# Fitting a nanobody to a bacterial carboxypeptidase regulatory-like domain-containing protein

A phenylalanine on a β-strand offers its aromatic ring to any binder approaching this site, with leucine and valine side chains nearby and polar loops at the margins. It belongs to our target, a bacterial carboxypeptidase regulatory-like domain-containing protein. All structures and binding effects described here are computed, not measured, and may be mistaken.

Target sequence: MAESVCVVVHFLDGSLLKGTTRDFRPNCSSFHLIPADGTSPVEVLCRHLKAIFFVKDLAGKRQRRDIRGFLAAPGKTEQGLKISVLFKDGEFLCGHSLTYAADREGFFMFPADPGSNNIRIYVNKSAAVEIKAGPGADVLARQMLRKRTA

Starting nanobody: QVKLEESGGGSVQTGGSLRLTCAASGRTFSIKLTGWFRQAPGKEREFVSGIWRSGILTGYADSVKGRFTISRDNAKNTVDLQMNSLKPEDTAIYYCAAATRVRGFGPVEYYDYWGQGTQVTVSS

Computed backbone of the complex, before any changes:
Amino acid sequence: MAESVCVVVHFLDGSLLKGTTRDFRPNCSSFHLIPADGTSPVEVLCRHLKAIFFVKDLAGKRQRRDIRGFLAAPGKTEQGLKISVLFKDGEFLCGHSLTYAADREGFFMFPADPGSNNIRIYVNKSAAVEIKAGPGADVLARQMLRKRTA
Amino acid sequence: QVKLEESGGGSVQTGGSLRLTCAASGRTFSIKLTGWFRQAPGKEREFVSGIWRSGILTGYADSVKGRFTISRDNAKNTVDLQMNSLKPEDTAIYYCAAATRVRGFGPVEYYDYWGQGTQVTVSS
Repeated sequence: MAESVCVVVHFLDGSLLKGTTRDFRPNCSSFHLIPADGTSPVEVLCRHLKAIFFVKDLAGKRQRRDIRGFLAAPGKTEQGLKISVLFKDGEFLCGHSLTYAADREGFFMFPADPGSNNIRIYVNKSAAVEIKAGPGADVLARQMLRKRTA
Repeated sequence: QVKLEESGGGSVQTGGSLRLTCAASGRTFSIKLTGWFRQAPGKEREFVSGIWRSGILTGYADSVKGRFTISRDNAKNTVDLQMNSLKPEDTAIYYCAAATRVRGFGPVEYYDYWGQGTQVTVSS
């Protein structure tokens, strides 16, 4: 039985919706979102997604900004392939993925920042302008830090 | 810069139907979400239904789900609310609202533009 989890769903058209879900799976064609505003559950088609942010708190962390890049605290063990994602809308994420594969439309990643409000992120590849794995992920992250993307 | 005008309101007996239309003018391409709200005397304005311009999602309040259907025609810049199986408790002033960003359906503060409202009266 899947437990309900808090999500912020970002769509390709720039819209977002906050709520909970219990039936999202990678490679699904659709899932159900129970909106946080109390409206009836809606069916979300996965082809419309930019990303799904699985979050600790739907209100976010008001006084904290996530660390950009792979400079995590010393001694932390991170599993999976380094991944950096630059979305078409300019958003940049970096983290690690156990599920990234060339033949899939999307994948999960865990944020590089251990203090992130994001537990994990599902990324729709079609929403990205650039995805780099392994050493290329570090290169892209350093490039984005030097640009100081606002 | 966006004007909204509701039409189609009126009086109907219990079990009847009405179709409301919200016509948008001005900078209509900036609208991302159109919603219907209603306000009965002595009550707060409440969400009824909403539709994303993209066609990706629609939302309904539980009290109207299954009886009301929201639809849009982007070529005409209209959003319709088909109201079937009407009940006396559906009596209210119905307002069209529009938002230039989509953050959710129900909170009134998410909507940037409002129409003047149209009266719907459902008699026993």

Numbering runs sequentially along each chain, with no antibody scheme. At the start, W52 and L57 in the nanobody's CDR2 loop lie against that phenylalanine, the target's F11, while CDR3 reaches the target's S15, L16 and D37. Each variant carries substitutions in the template, meaning the best nanobody so far, and is compared with it.

## CDR2 and the strands around F11

What happens when CDR2 receives W52F, I56A and L57V? The variant is predicted to bind much more tightly. F52 keeps tryptophan's contacts with the target's F11 and L17 but lets go of S15. V57 adds the target's L17 to the F11 and V42 that leucine touched. Where I56 met only the target's H48, A56 also reaches F11 and forms a backbone hydrogen bond with L45.

The nanobody's T58 gains a similar bond with the target's E43, although framework contacts with the target's S40 are partly lost. Smaller side chains may let the loop settle closer to the strand, but no single substitution can take the credit. This variant becomes the template.

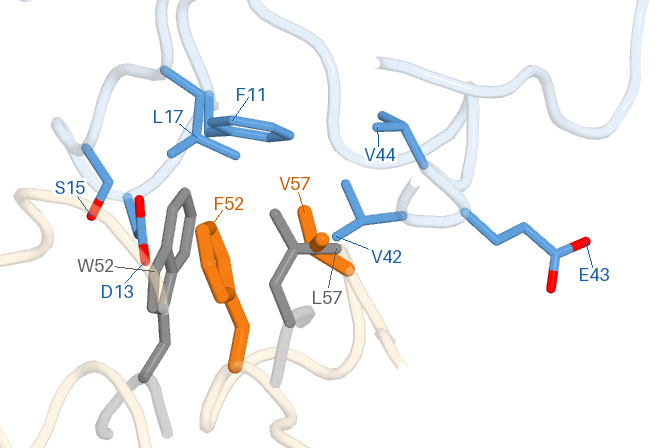
L57V and W52F near the target's F11, L17 and V42, with old side chains in gray, new ones in orange and target residues in blue. These views use one predicted model apiece and draw its polar contacts as dashes; a bond that most other predictions lack is treated as absent in the text.

How does the same loop respond to G55T, A56F and V57I? The modelled interface deteriorates sharply. T55 now rests on the target's H48, which glycine only grazed, but F56 has no lasting contact and loses alanine's bond to L45. I57 retains only the target's F11, and T58 loses its backbone bond to the target's E43. The added bulk probably lifts the loop off the strand.

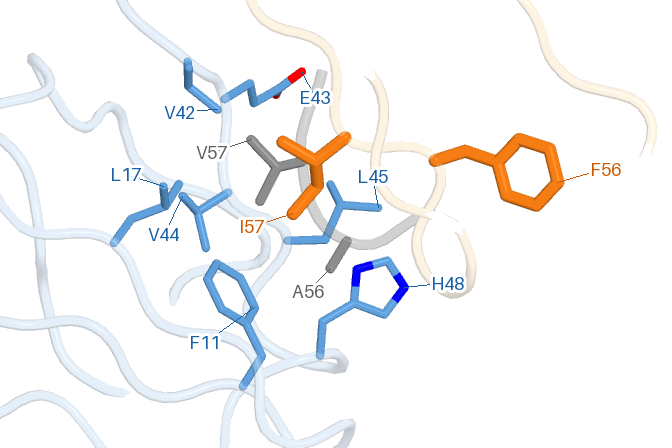
V57I and A56F beside the target's F11, V42, L45 and H48.

What about F52Y in CDR2, with F105L and Y110F in CDR3? Predicted binding is greatly reduced. Y52 hydrogen-bonds to the target's L16 backbone and touches S15, but gives up L17. L105 keeps the target's V42 and D37 while losing phenylalanine's contacts with L17 and P35, and position 110 stays marginal. With V102 also leaving the target's L17, the new hydrogen bond may be poor compensation for exposing that hydrophobic side chain.

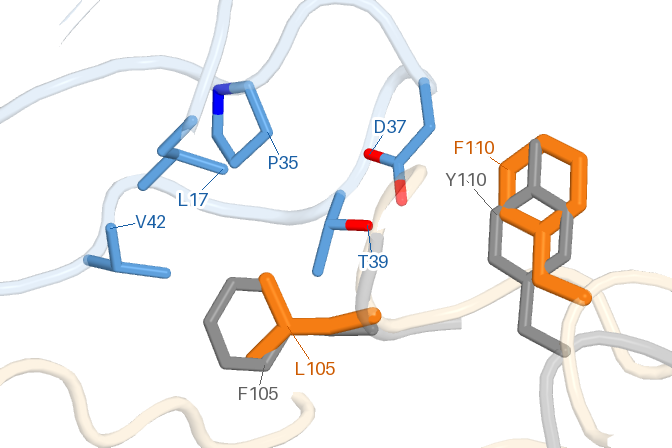
F105L and Y110F, shown with the target's L17, P35, D37 and V42.

Where do S54L, A56K and T58R lead? Together they are predicted to be strongly deleterious. No reliable pose emerges, so only the template's contacts can guide us. S54 hardly meets the target, but A56 and T58 bond through their backbones to its L45 and E43. Long, charged side chains may obstruct that close approach, even with an acidic residue nearby.

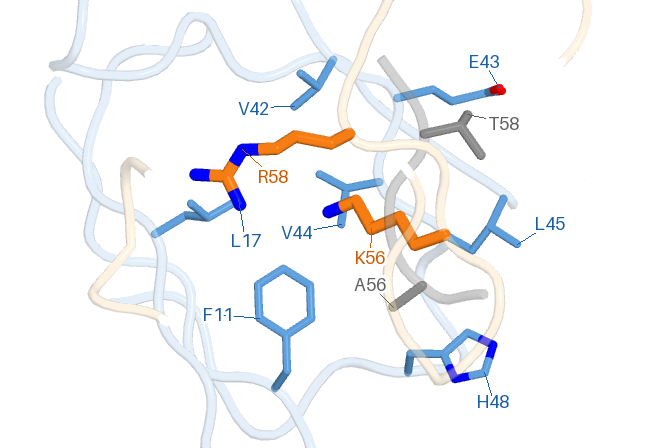
A56K and T58R laid onto the template's pose, near the target's F11, E43 and L45.

## The strand edge and the D37 loop

What follows from T58W and G59Y in CDR2, plus G106R in CDR3? The variant is predicted to bind far more weakly, and its placement is uncertain. In the template, T58 bonds to the target's E43, G59 skims V42, and G106 bonds to D37 through its backbone. Arginine might seem a natural partner for aspartate, but replacing glycine also restricts the backbone, and the two new aromatic side chains may lack room.

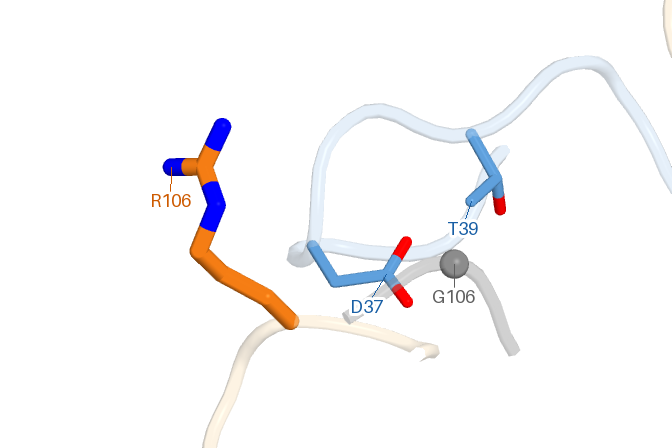
G106R overlaid on the template's pose beside the target's D37 and T39.

How do G55Y, A56S and F105L fare? Predicted binding falls steeply. Y55 makes contacts that glycine lacked, lying against the target's F11, D13 and H48 and hydrogen-bonding to D13. Yet S56 loses alanine's hold, V57 leaves the target's F11 and L17, and L105 lacks phenylalanine's contacts with P35 and V42. Tyrosine may gain its place by displacing the rest of CDR2. The template stays as it is.

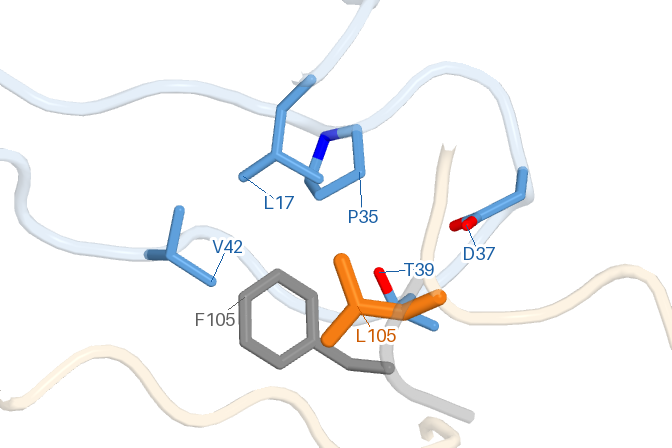
F105L with the target's L17, P35, D37 and V42.

What comes of G59P at the end of CDR2, with F105L and Y110Q in CDR3? The modelled interface improves. L105 keeps phenylalanine's contacts with the target's L17, P35, V42 and D37, and adds T39. P59 only brushes the target, as glycine did, and Q110 makes no lasting contact where tyrosine grazed D37.

Elsewhere, F52 gains the target's S15, while V102 and R103 bond to the backbone of its L16 and G14. Against that, T58 loses its bond to the target's E43, and V102 leaves L17. Proline may stiffen the loop helpfully, though its effect is not isolated. F105L also appeared in two weaker variants, so its value may depend on its companions. All three substitutions pass into the new template.

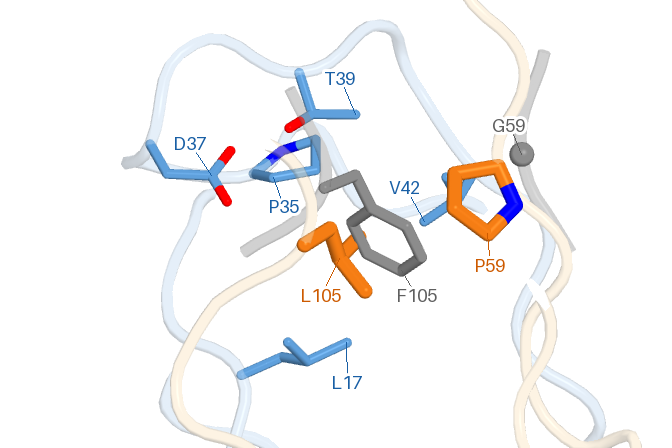
F105L and G59P near the target's L17, P35, T39 and V42.

## CDR3 and the patch around L17

What if CDR3 takes R103N, L105K and G106S? Predicted binding is much reduced, with no dependable pose. In the template, R103 lies along the target's L16, L105 covers a largely nonpolar patch, and the G106 backbone bonds to the target's D37 and T39. Lysine would bring a charge onto that patch, a plausible cost, while the other substitutions could loosen the contacts on either side.

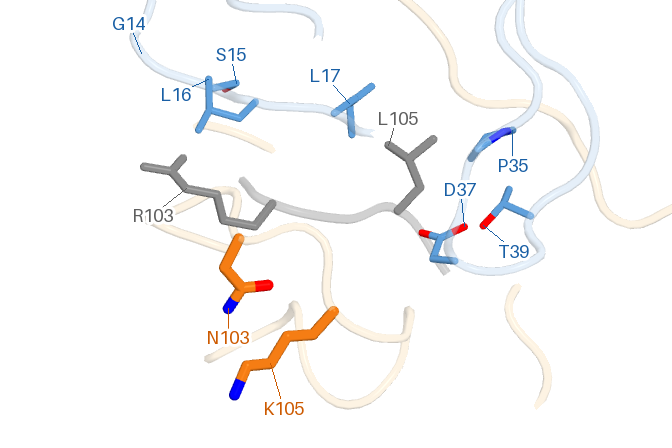
L105K and R103N placed on the template's pose, with the target's G14, L16, L17 and P35.

What is the effect of A56I, R103G and L105F? The combination is predicted to be highly deleterious, and the model cannot settle on a placement. Isoleucine restores bulk where A56 approaches the target's L45, and glycine removes the side chain that rested on its L16. Phenylalanine served at 105 in an earlier template, which makes it the less obvious suspect.

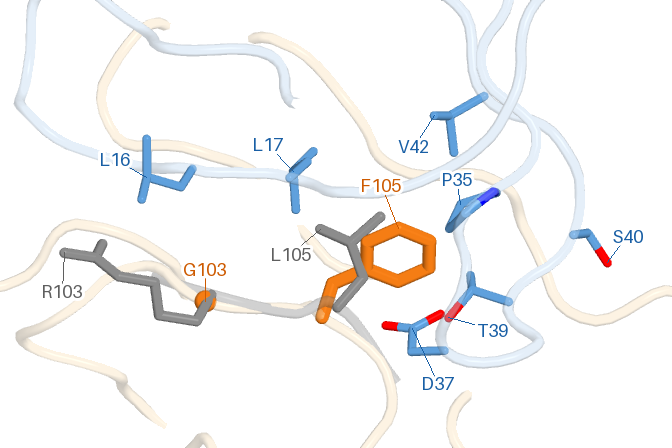
L105F and R103G on the template's pose, near the target's L16, L17, P35 and V42.

How does the template take F52H, R103Q and G106L? The variant is predicted to bind much more weakly and has no trustworthy pose. Histidine offers a more polar ring than F52 to the target's F11 and L17. Glutamine may not reproduce arginine's bond to the target's G14, and leucine could distort the backbone that meets its D37 and T39.

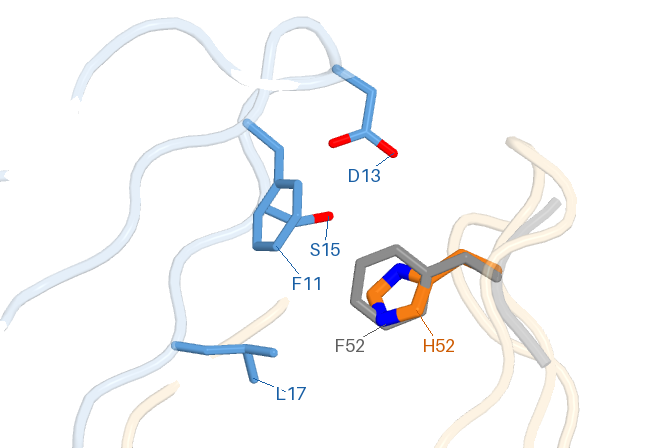
F52H superimposed on the template's pose by the target's F11, S15 and L17.

And F52Y with R103Y and L105D? Predicted binding drops greatly, leaving the pose unresolved. Aspartate would replace leucine's nonpolar contacts with a negative charge close to the target's own D37, which is likely to be costly. The tyrosines also alter the contacts of F52 with the target's F11 and of R103 with its G14, so the blame cannot be divided.

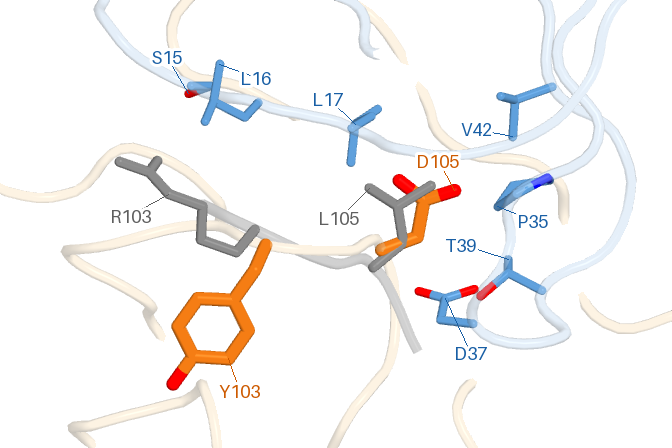
L105D and R103Y laid onto the template's pose, with the target's L16, L17, P35 and D37.

## The hydrophobic surface from F11 to V42

What do F52I, A56L and V57T do to CDR2? The modelled interface deteriorates badly, and no clear pose remains. All three original residues touch the target's F11. Isoleucine removes an aromatic partner, leucine may crowd position 56, and threonine puts a hydroxyl where V57 nestles among the target's F11, L17, V42 and V44.

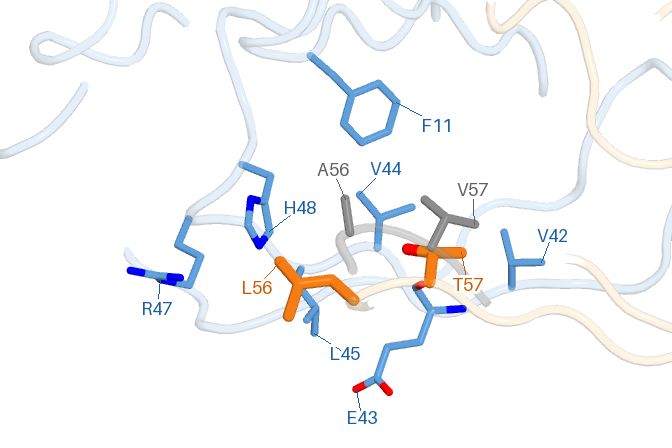
A56L and V57T on the template's pose, beside the target's F11, V42, V44 and L45.

What results from S54T, V57T and L105Y? They are predicted to be very deleterious, with no convincing placement. S54 has little contact to lose, whereas V57 and L105 both cover the target's L17 and V42. Threonine resembles valine in shape, but burying a hydroxyl without a partner is costly, and tyrosine may pose the same problem.

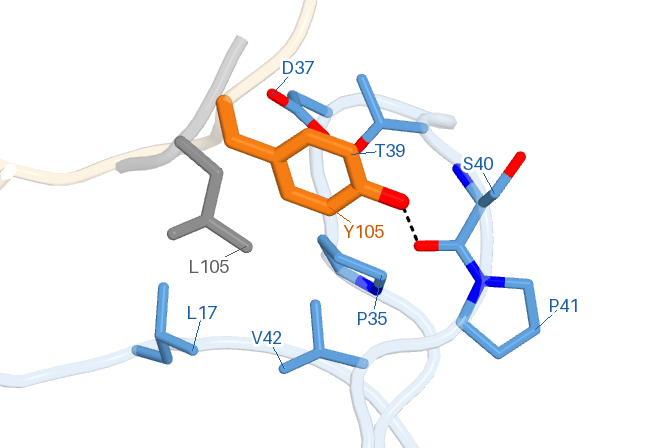
L105Y near the target's L17, P35, T39 and V42.

What about F52L alongside R103G and L105F? This variant is predicted to bind far more weakly, again without a reliable pose. Leucine may cover the target's F11, S15 and L17 less well than phenylalanine's flat ring. R103G and L105F have now accompanied a large loss with A56 intact too, which casts suspicion on that pair without isolating it.

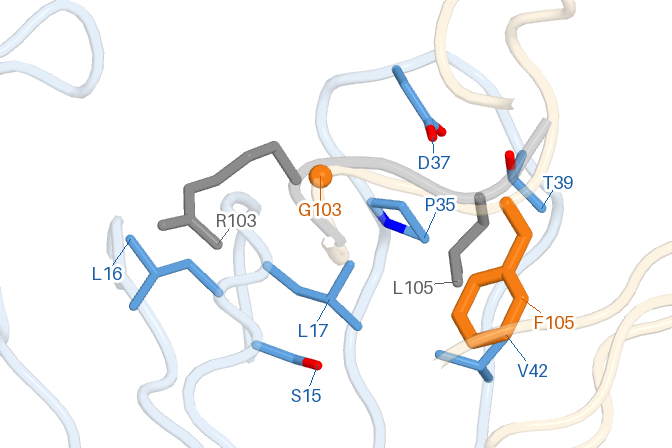
L105F and R103G overlaid on the template's pose, with the target's S15, L16, L17 and P35.

Where do S54I, A56D and V102I leave the design? Predicted binding is heavily reduced, and the pose is uncertain. Aspartate would put a charge where A56 meets the target's F11. Isoleucine adds bulk both at the peripheral S54 and at V102, which touches the target's S15 and bonds to its L16 backbone. Without a pose, these explanations remain tentative.

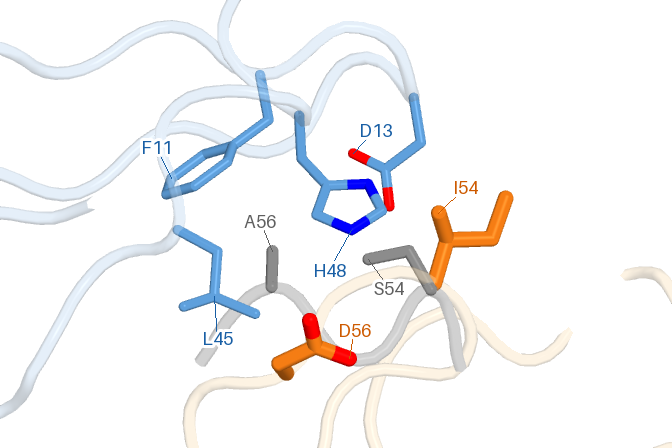
A56D and S54I placed on the template's pose, near the target's F11, D13, L45 and H48.

## What the target wants

The best design carries W52F, I56A, L57V, G59P, F105L and Y110Q. Its modelled interface is confident, and it is predicted to bind much more tightly than the starting nanobody.

Final nanobody: QVKLEESGGGSVQTGGSLRLTCAASGRTFSIKLTGWFRQAPGKEREFVSGIFRSGAVTPYADSVKGRFTISRDNAKNTVDLQMNSLKPEDTAIYYCAAATRVRGLGPVEQYDYWGQGTQVTVSS

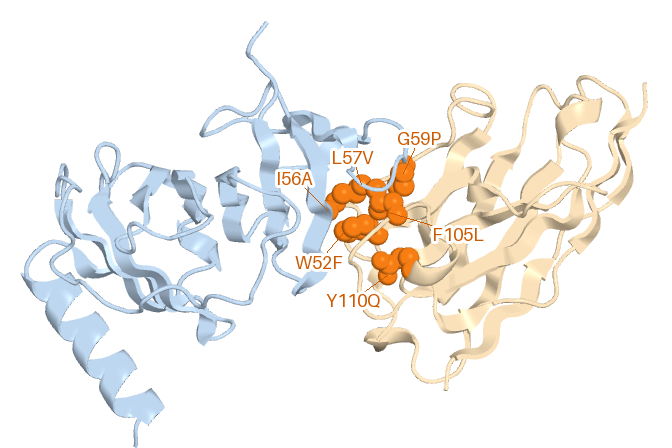
The final complex, with the target in pale blue, the nanobody in pale orange and side chains that differ from the start as orange spheres.

The predictions favor compact, nonpolar coverage of the target's F11, L17 and V42. In CDR2, that means phenylalanine at 52, alanine at 56, whose backbone meets the target's L45, and valine at 57. In CDR3, they favor leucine at 105, alongside P59 and Q110, though phenylalanine also fits. Around it, V102, R103 and G106 supply hydrogen bonds to the target's L16, G14, D37 and T39, mostly involving backbone atoms.

Because substitutions always came in groups, these preferences are inferred. The predictions argue against bulk at 55 and 56, polar or charged groups at 56, 57 and 105, and replacing F52, R103 or G106. Above all, they disfavor gaining a new polar contact at the expense of the close fit over the target's F11 and L17.